Student: The target is a putative pre-16S rRNA nuclease from the Patescibacteria group.

Target sequence: MNYLGIDYGEAKIGVALATGPLAEPLTTINTNNAIKILEQLIQKHQIDKIIIGLPDGPVKFQVEEFIQKLRTMNYELITIDETLSSHDAREKLLHTTQSKRRLIEHQVAAALILQNYLDSEVLK

Starting binder: DDEDEVFTKEEMEEALDANEKLLEELEIAFREKHSDKLEDPVEELKEKIDELPEEYDELDEDEEDVVRFMARAFRIAIAGERLLEAIKNQ

A model of the two together, with the target as the first chain:
Amino acid sequence: MNYLGIDYGEAKIGVALATGPLAEPLTTINTNNAIKILEQLIQKHQIDKIIIGLPDGPVKFQVEEFIQKLRTMNYELITIDETLSSHDAREKLLHTTQSKRRLIEHQVAAALILQNYLDSEVLK
Amino acid sequence: DDEDEVFTKEEMEEALDANEKLLEELEIAFREKHSDKLEDPVEELKEKIDELPEEYDELDEDEEDVVRFMARAFRIAIAGERLLEAIKNQ
Repeated sequence: MNYLGIDYGEAKIGVALATGPLAEPLTTINTNNAIKILEQLIQKHQIDKIIIGLPDGPVKFQVEEFIQKLRTMNYELITIDETLSSHDAREKLLHTTQSKRRLIEHQVAAALILQNYLDSEVLK
Repeated sequence: DDEDEVFTKEEMEEALDANEKLLEELEIAFREKHSDKLEDPVEELKEKIDELPEEYDELDEDEEDVVRFMARAFRIAIAGERLLEAIKNQ
């Protein structure tokens, strides 16, 4: 079973992939063209489930709109509370410059979101 | 100046070395506190860490490939630190 993890941001979306027990960063894409690119990734990697983090605050409305668009495409979607995944990614990267941190933080966060889901499924 | 910066070969090699050292710590800790529950995650992580040097040797100088490599190396390091903590706390 193949999983895609998503960390939604206003400008950038982080994408992660799991085909085994470990979730791995895949890519970062621009939010304004995300649906088209995600369709291509879903087909290329034969994705069975999409895991999306739900942030707190005003971005949550934008994430919910994005989820509604994805649901019209008949993909199995699972939302997960995005608690500390972006914070953990940022903390690991604090010793790097801001520009380098920006390059990878979203896709690392997406991998952590997906990993939290996979780990929770084992404990059931 | 920040816009032109990409991860250097030195930074990529530091990430390789950090993950190799982390694997050594994991193997020692797992040998001392073996757990059937954690066996598969530890083996999977070892495989991912062992793949990084080959990925580095095959890496093109393309910025996207360098970024992807570093994202994977950091992700693996985070997973390894979490596994090490789980082993020590069992």

Tutor: The structures and binding effects here, however believable, are all computed rather than measured.

Student: Assess whether E5K+M70S+A71D+E81I damages binding to the target.

Tutor: It does; predicted binding suffers badly, and no reliable complex emerges. In the starting design, binder Ala71 nestles against target Pro25, Ile104 and Gln107, where a charged aspartate would probably be hard to bury. Isoleucine cannot keep binder Glu81's salt bridge to target Lys92. Binder Glu5 and Met70 also lose their original side chains, so blame is hard to place.

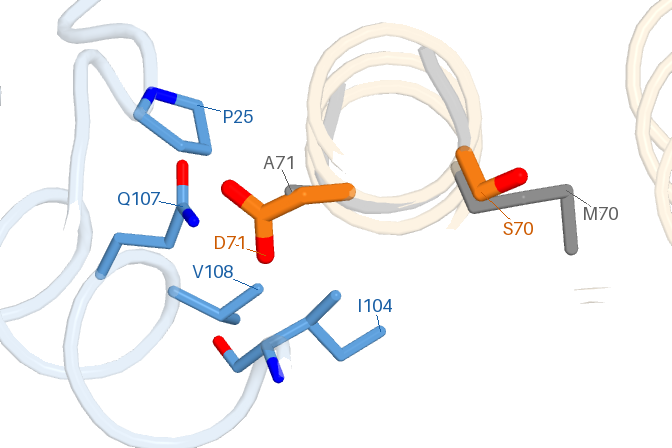
A71D and M70S, overlaid on the earlier pose near target Pro25, Ile104 and Gln107, with old side chains gray, new ones orange and target residues blue. These views use one predicted model apiece and draw its polar contacts as dashes; the discussion ignores those that don't recur across predictions.

Student: Which direction does affinity move with F7W+R75H?

Tutor: Upward, in the prediction, making this the incumbent. Binder Trp7 rests on target Lys100 and Ile104, as phenylalanine did. Binder His75 keeps arginine's hydrogen bond to the target's Ala23 backbone and its contact with Pro25, Ala111 and Leu112, but lets go of Gln115. A compact, mostly neutral ring may suit that greasy patch better, though neither mutation is tested alone.

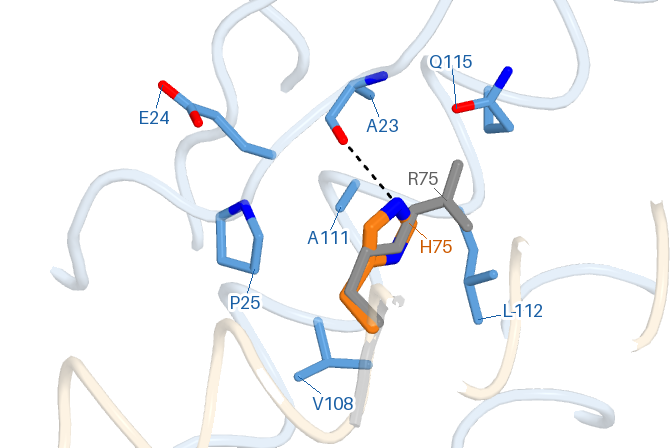
R75H beside target Ala23, Pro25, Ala111, Leu112 and Gln115.

Student: Would P41L+A77Q outcompete the incumbent?

Tutor: Yes, by a wide predicted margin, and it takes over. The pose shifts: binder Leu23 and Glu24 reach target Leu22 and Pro21, while binder Trp7 and Glu11 leave target Lys100. Binder Pro41 touched target Pro21, yet neither new side chain holds a lasting contact, so the gain has no direct explanation. Removing a proline may steady the binder's second helix.

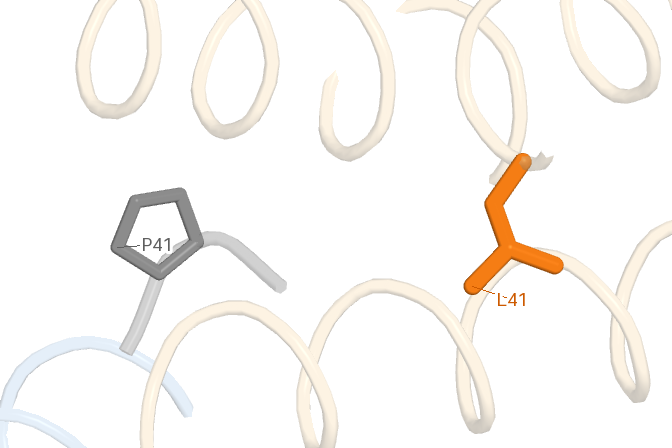
P41L, with the old binder overlaid on the new pose and no target residue close enough to draw.

Student: Does E81Y+R82E damage binding?

Tutor: It does; modelled binding is plainly weaker. Binder Tyr81 only grazes target Lys92, where glutamate made a salt bridge. Binder Arg82 hydrogen-bonded to target Ser85 and Asn116 and leaned on Leu112, whereas Glu82 hardly engages. Losing these polar links probably outweighs binder Ile78's new contact with target Ala89 and Leu93.

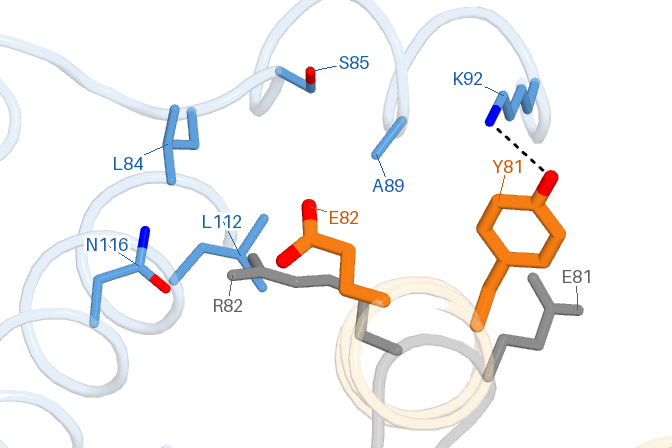
E81Y and R82E near target Ser85, Lys92, Leu112 and Asn116.

Student: Which way does affinity go with E55R+M70F?

Tutor: Sharply downward, by prediction. Binder Met70 lay against target Gln98, Lys100 and Ile104, but phenylalanine merely brushes Ile104. Binder Arg55 loses glutamate's faint touch on target Gln98, and binder Asp57's salt bridge to target Lys100 disappears. Flexible methionine may follow this surface better than a rigid ring, although the charge reversal could also matter.

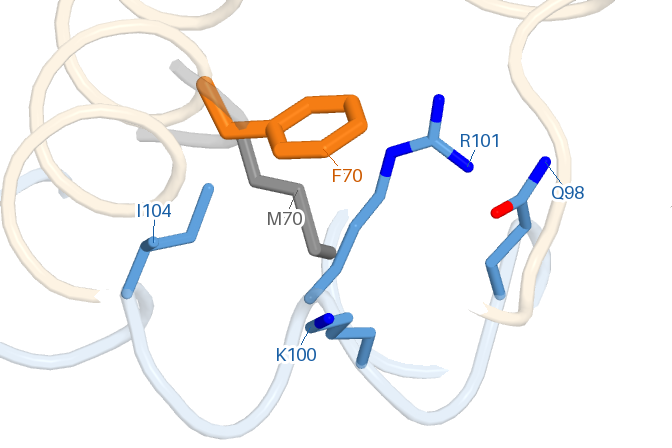
M70F near target Gln98, Lys100 and Ile104.

Student: Would V6Y+R31K+L38R+K48E beat the incumbent?

Tutor: Yes, it is predicted to, and it becomes the new incumbent. Binder Tyr6 gains a backbone hydrogen bond to target Lys100, Glu48 settles against target Leu22, and Arg38 skims target Leu123; their predecessors had no lasting contacts. Binder Lys31 gives up arginine's hold on target Pro21, Asp119 and Val122. The pose shifts again, returning binder Trp7 and Glu11 to target Lys100 and removing binder Glu20's unfavorable closeness to target Glu24. The credit belongs to the set.

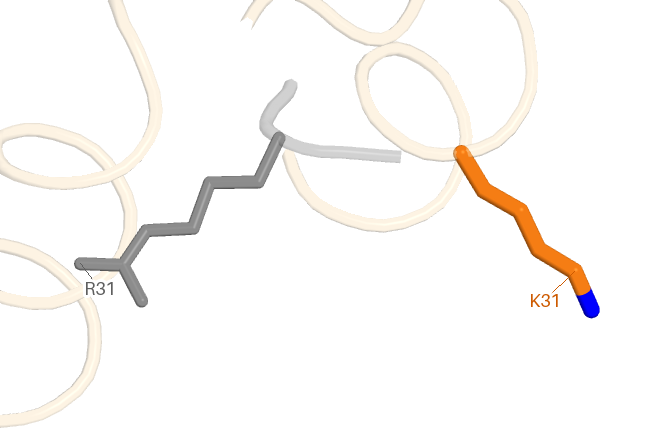
R31K, with the old binder overlaid on the new pose and no target residue near enough to show.

Student: Assess whether E44A+F74Y harms binding.

Tutor: It doesn't; predicted binding is stable, and the incumbent stays. Binder Tyr74 covers target Lys92, Leu93 and Ile104 just as phenylalanine does. Binder Ala44 loses most of glutamate's contact with target Pro21 and Leu22, while binder Asp40 moves against Pro21, perhaps compensating.

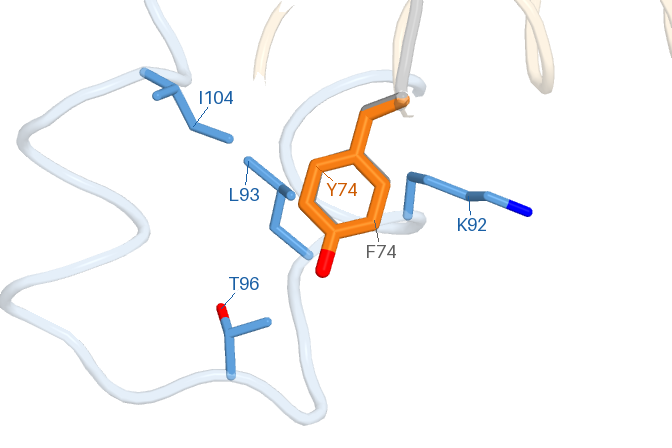
F74Y among target Lys92, Leu93, Thr96 and Ile104.

Student: Where does affinity move with Y6F+W7F?

Tutor: Nowhere; the prediction stays put. Binder residue 6 bonds to target Lys100 through the backbone, so its hydroxyl seems dispensable. Binder Phe7 meets target Lys100 and Ile104 as tryptophan does, suggesting either ring serves. Nothing is carried forward.

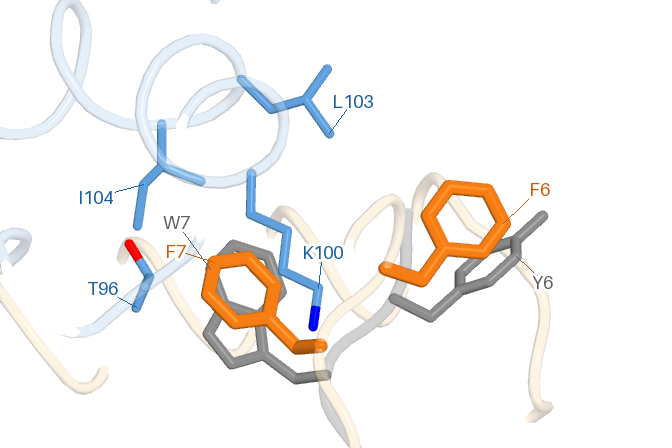
Y6F and W7F near target Lys100, Leu103 and Ile104.

Student: Would D4N+A71Y+H75M+R82M outcompete the incumbent?

Tutor: No, it is expected to lose heavily. Binder Tyr71 gains a hydrogen bond to target Gln107 but trades Ile104 for Val108, and the pose shifts. Binder Met75 lacks histidine's bond to the target's Ala23 backbone, and Met82 forfeits arginine's salt bridge to target Asp88 and hydrogen bond to Asn116. Binder residue 4 stays peripheral. Crowding at 71 and lost polar anchors are both plausible causes.

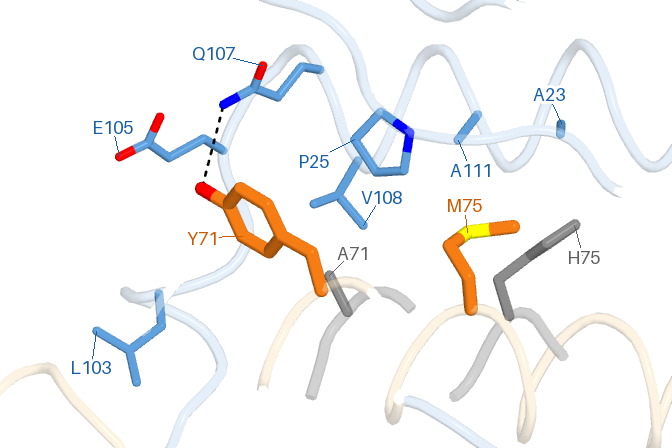
A71Y and H75M near target Ala23, Pro25, Gln107, Val108 and Ala111.

Student: Is D40L+L41P+I76F+E81G damaging?

Tutor: Severely, in the prediction, which finds no trustworthy pose. In the incumbent, binder Leu41 lies against target Pro21 and Leu22, with Asp40 and Ile76 at the fringe of that patch. Proline and glycine both tend to destabilize helices, and binder Gly81 cannot pair with target Lys92. Any of these changes could contribute.

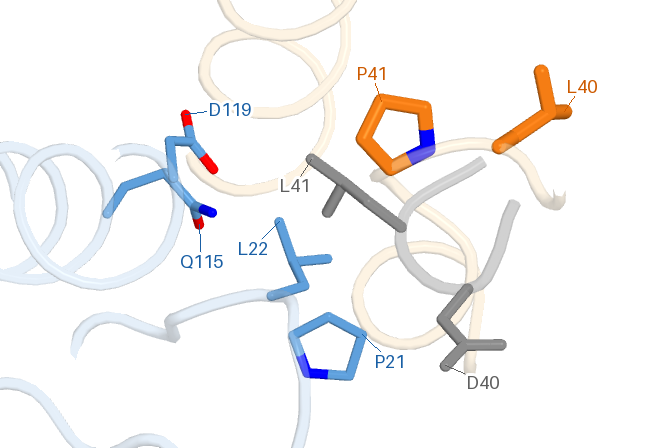
D40L and L41P, overlaid on the earlier pose near target Pro21 and Leu22.

Student: Which direction does affinity take with E5L+W7F+F74Y+A79V?

Tutor: Neither; the computed result is about level, so the incumbent remains. Binder Leu5 now rests on target Leu103, and Val79 on target Leu22 and Gln115, firming up previously faint contacts. Binder Tyr74 adds a hydrogen bond to target His95, while Phe7 keeps tryptophan's partners. The contacts don't explain why these additions bring no gain.

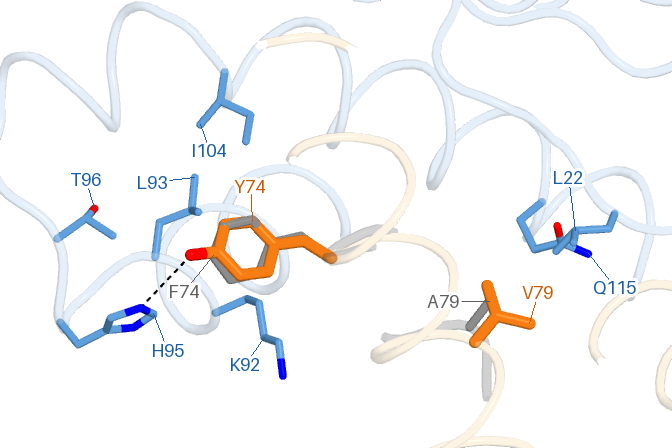
F74Y and A79V near target Leu22, Lys92, His95 and Gln115.

Student: Would E5V+Y6W+L41F+E44V win against the incumbent?

Tutor: No, it is predicted to fall far behind. Binder residues 5 and 6 behave as before, and Phe41 and Val44 still meet target Pro21 and Leu22, with Phe41 also reaching Gln115. Elsewhere, binder Arg82 loses its salt bridge to target Asp88, though Arg38 gains one to target Asp119. That hardly explains so large a drop; the bulky ring or valine's poor fit to a helix might.

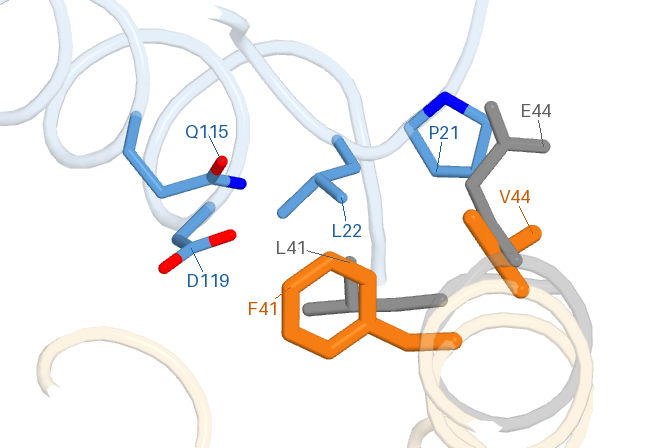
L41F and E44V near target Pro21, Leu22 and Gln115.

Student: Assess whether E5K+I78V hurts binding.

Tutor: It doesn't; modelled binding holds steady, and the incumbent is kept. Binder residue 5 only skims target Ser99, Lys100 and Leu103 with either charge. Binder Val78 retains isoleucine's contact with target Lys92 and Leu112, so a slightly smaller hydrophobe seems adequate, even though binder Phe74 slips off Lys92.

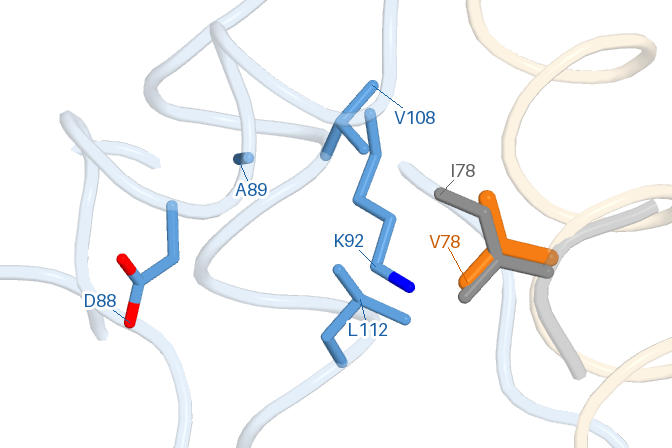
I78V near target Lys92, Val108 and Leu112.

Student: How does affinity respond to L45V+E63N+A71R+E81D?

Tutor: It plunges in the prediction, with no dependable complex. Arginine is probably too large for binder Ala71's niche by target Pro25, Ile104 and Gln107. Binder Asp81 keeps its charge but may fall short of target Lys92, and Val45 shortens a side chain that meets target Leu22. Binder Glu63 had no lasting contact to lose. None is singled out.

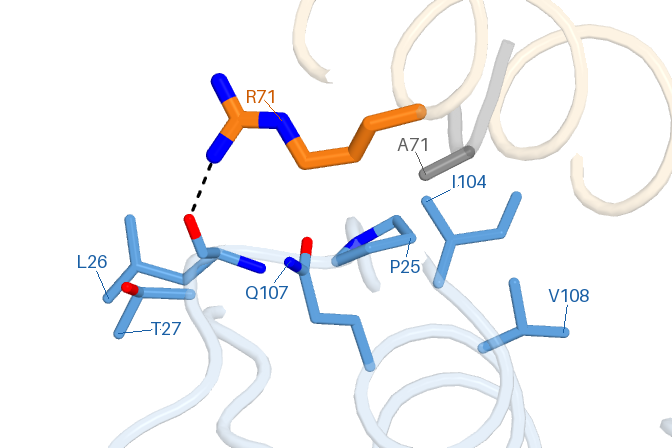
A71R near target Pro25, Ile104 and Gln107.

Student: Would R38P+L45I+V67W+I76F outcompete the incumbent?

Tutor: No, the predicted loss is large. Binder Ile45 still meets target Leu22, Phe76 presses closer to it, and Trp67 extends from target Leu103 to Ile104, so contact is not lacking. Binder Pro38, marginal to the interface like the arginine, may distort its helix. Binder Glu48 also ends up near the like-charged target Glu24, although binder Arg72 pairs with that residue. The cause remains uncertain.

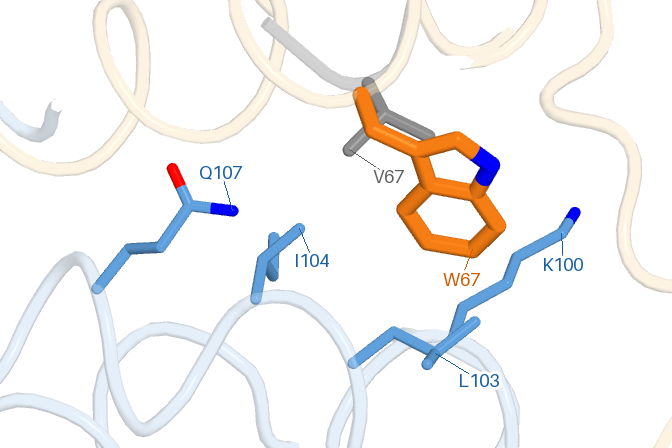
V67W near target Lys100, Leu103 and Ile104.

Student: Does E11I+D40E damage binding?

Tutor: It doesn't; predicted binding is about the same, and the incumbent stands. Binder Ile11 exchanges a salt bridge with target Lys100 for contact with His95 and Thr96, while binder Glu40 reaches target Pro21 more fully than aspartate. The salt bridge appears replaceable, at least alongside this extra packing.

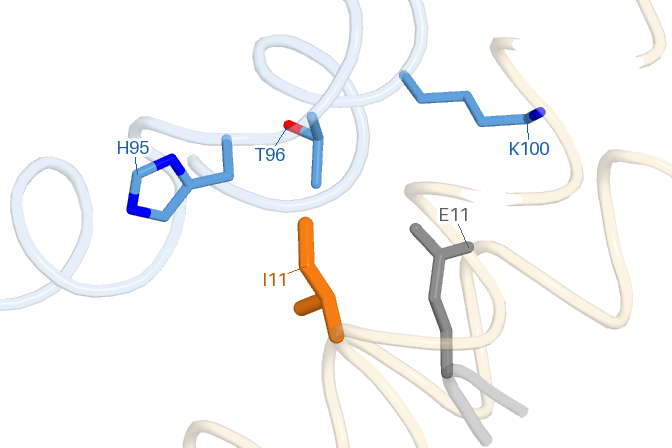
E11I near target His95, Thr96 and Lys100.

Student: Which direction does affinity move with E5K+L45Q?

Tutor: Steeply downward, by prediction. Binder Lys5 stays at the margin and was tolerated alongside I78V, which points to L45Q. Binder Leu45 sits against target Leu22, whereas polar glutamine scarcely reaches it. Valine and isoleucine here also appeared in heavily losing variants, so leucine's shape may matter as well as its hydrophobicity.

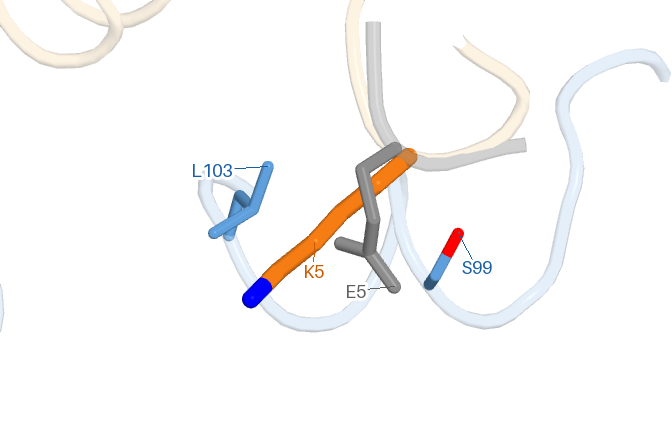
E5K near target Ser99 and Leu103.

Student: Which design is best overall?

Tutor: The incumbent from round six, carrying V6Y+F7W+R31K+L38R+P41L+K48E+R75H+A77Q. It is predicted to bind far better than the start, with a confidently modelled interface.

Final binder: DDEDEYWTKEEMEEALDANEKLLEELEIAFKEKHSDKREDLVEELKEEIDELPEEYDELDEDEEDVVRFMARAFHIQIAGERLLEAIKNQ

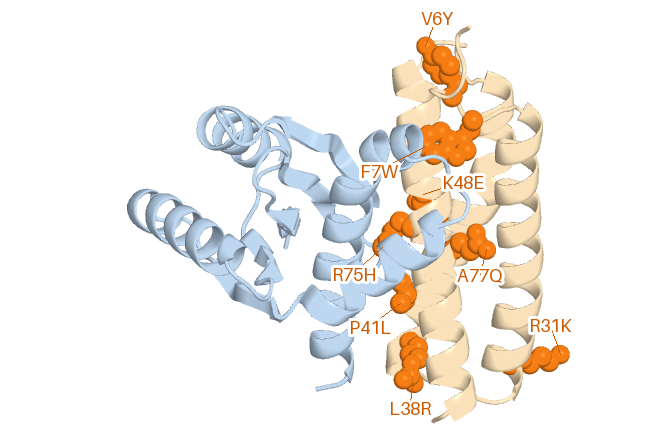
The final complex, with the target pale blue, the binder pale orange and side chains that differ from the start as orange spheres.

Student: What does this target want from a binder?

Tutor: The predictions favor a third helix that combines close packing with polar anchors. That means small Ala71 against target Pro25, Ile104 and Gln107, phenylalanine or tyrosine at 74, and isoleucine or valine at 78. Binder His75 bonds to the target's Ala23 backbone, Gln77 and Glu81 engage target Lys92, and Arg82 holds target Asp88 and Asn116.

On the binder's second helix, they favor leucines at 41 and 45 against the target's Pro21 and Leu22 patch. An aromatic at binder position 7 covers target Lys100 and Ile104, while positions 5 and 11 look more forgiving.

They disfavor bulk or charge at 71, a polar residue at 45, helix-breaking prolines, and replacing Glu81 or Arg82, although most of that evidence comes from combined mutations. Extra hydrophobic contact is no guarantee of better predicted binding.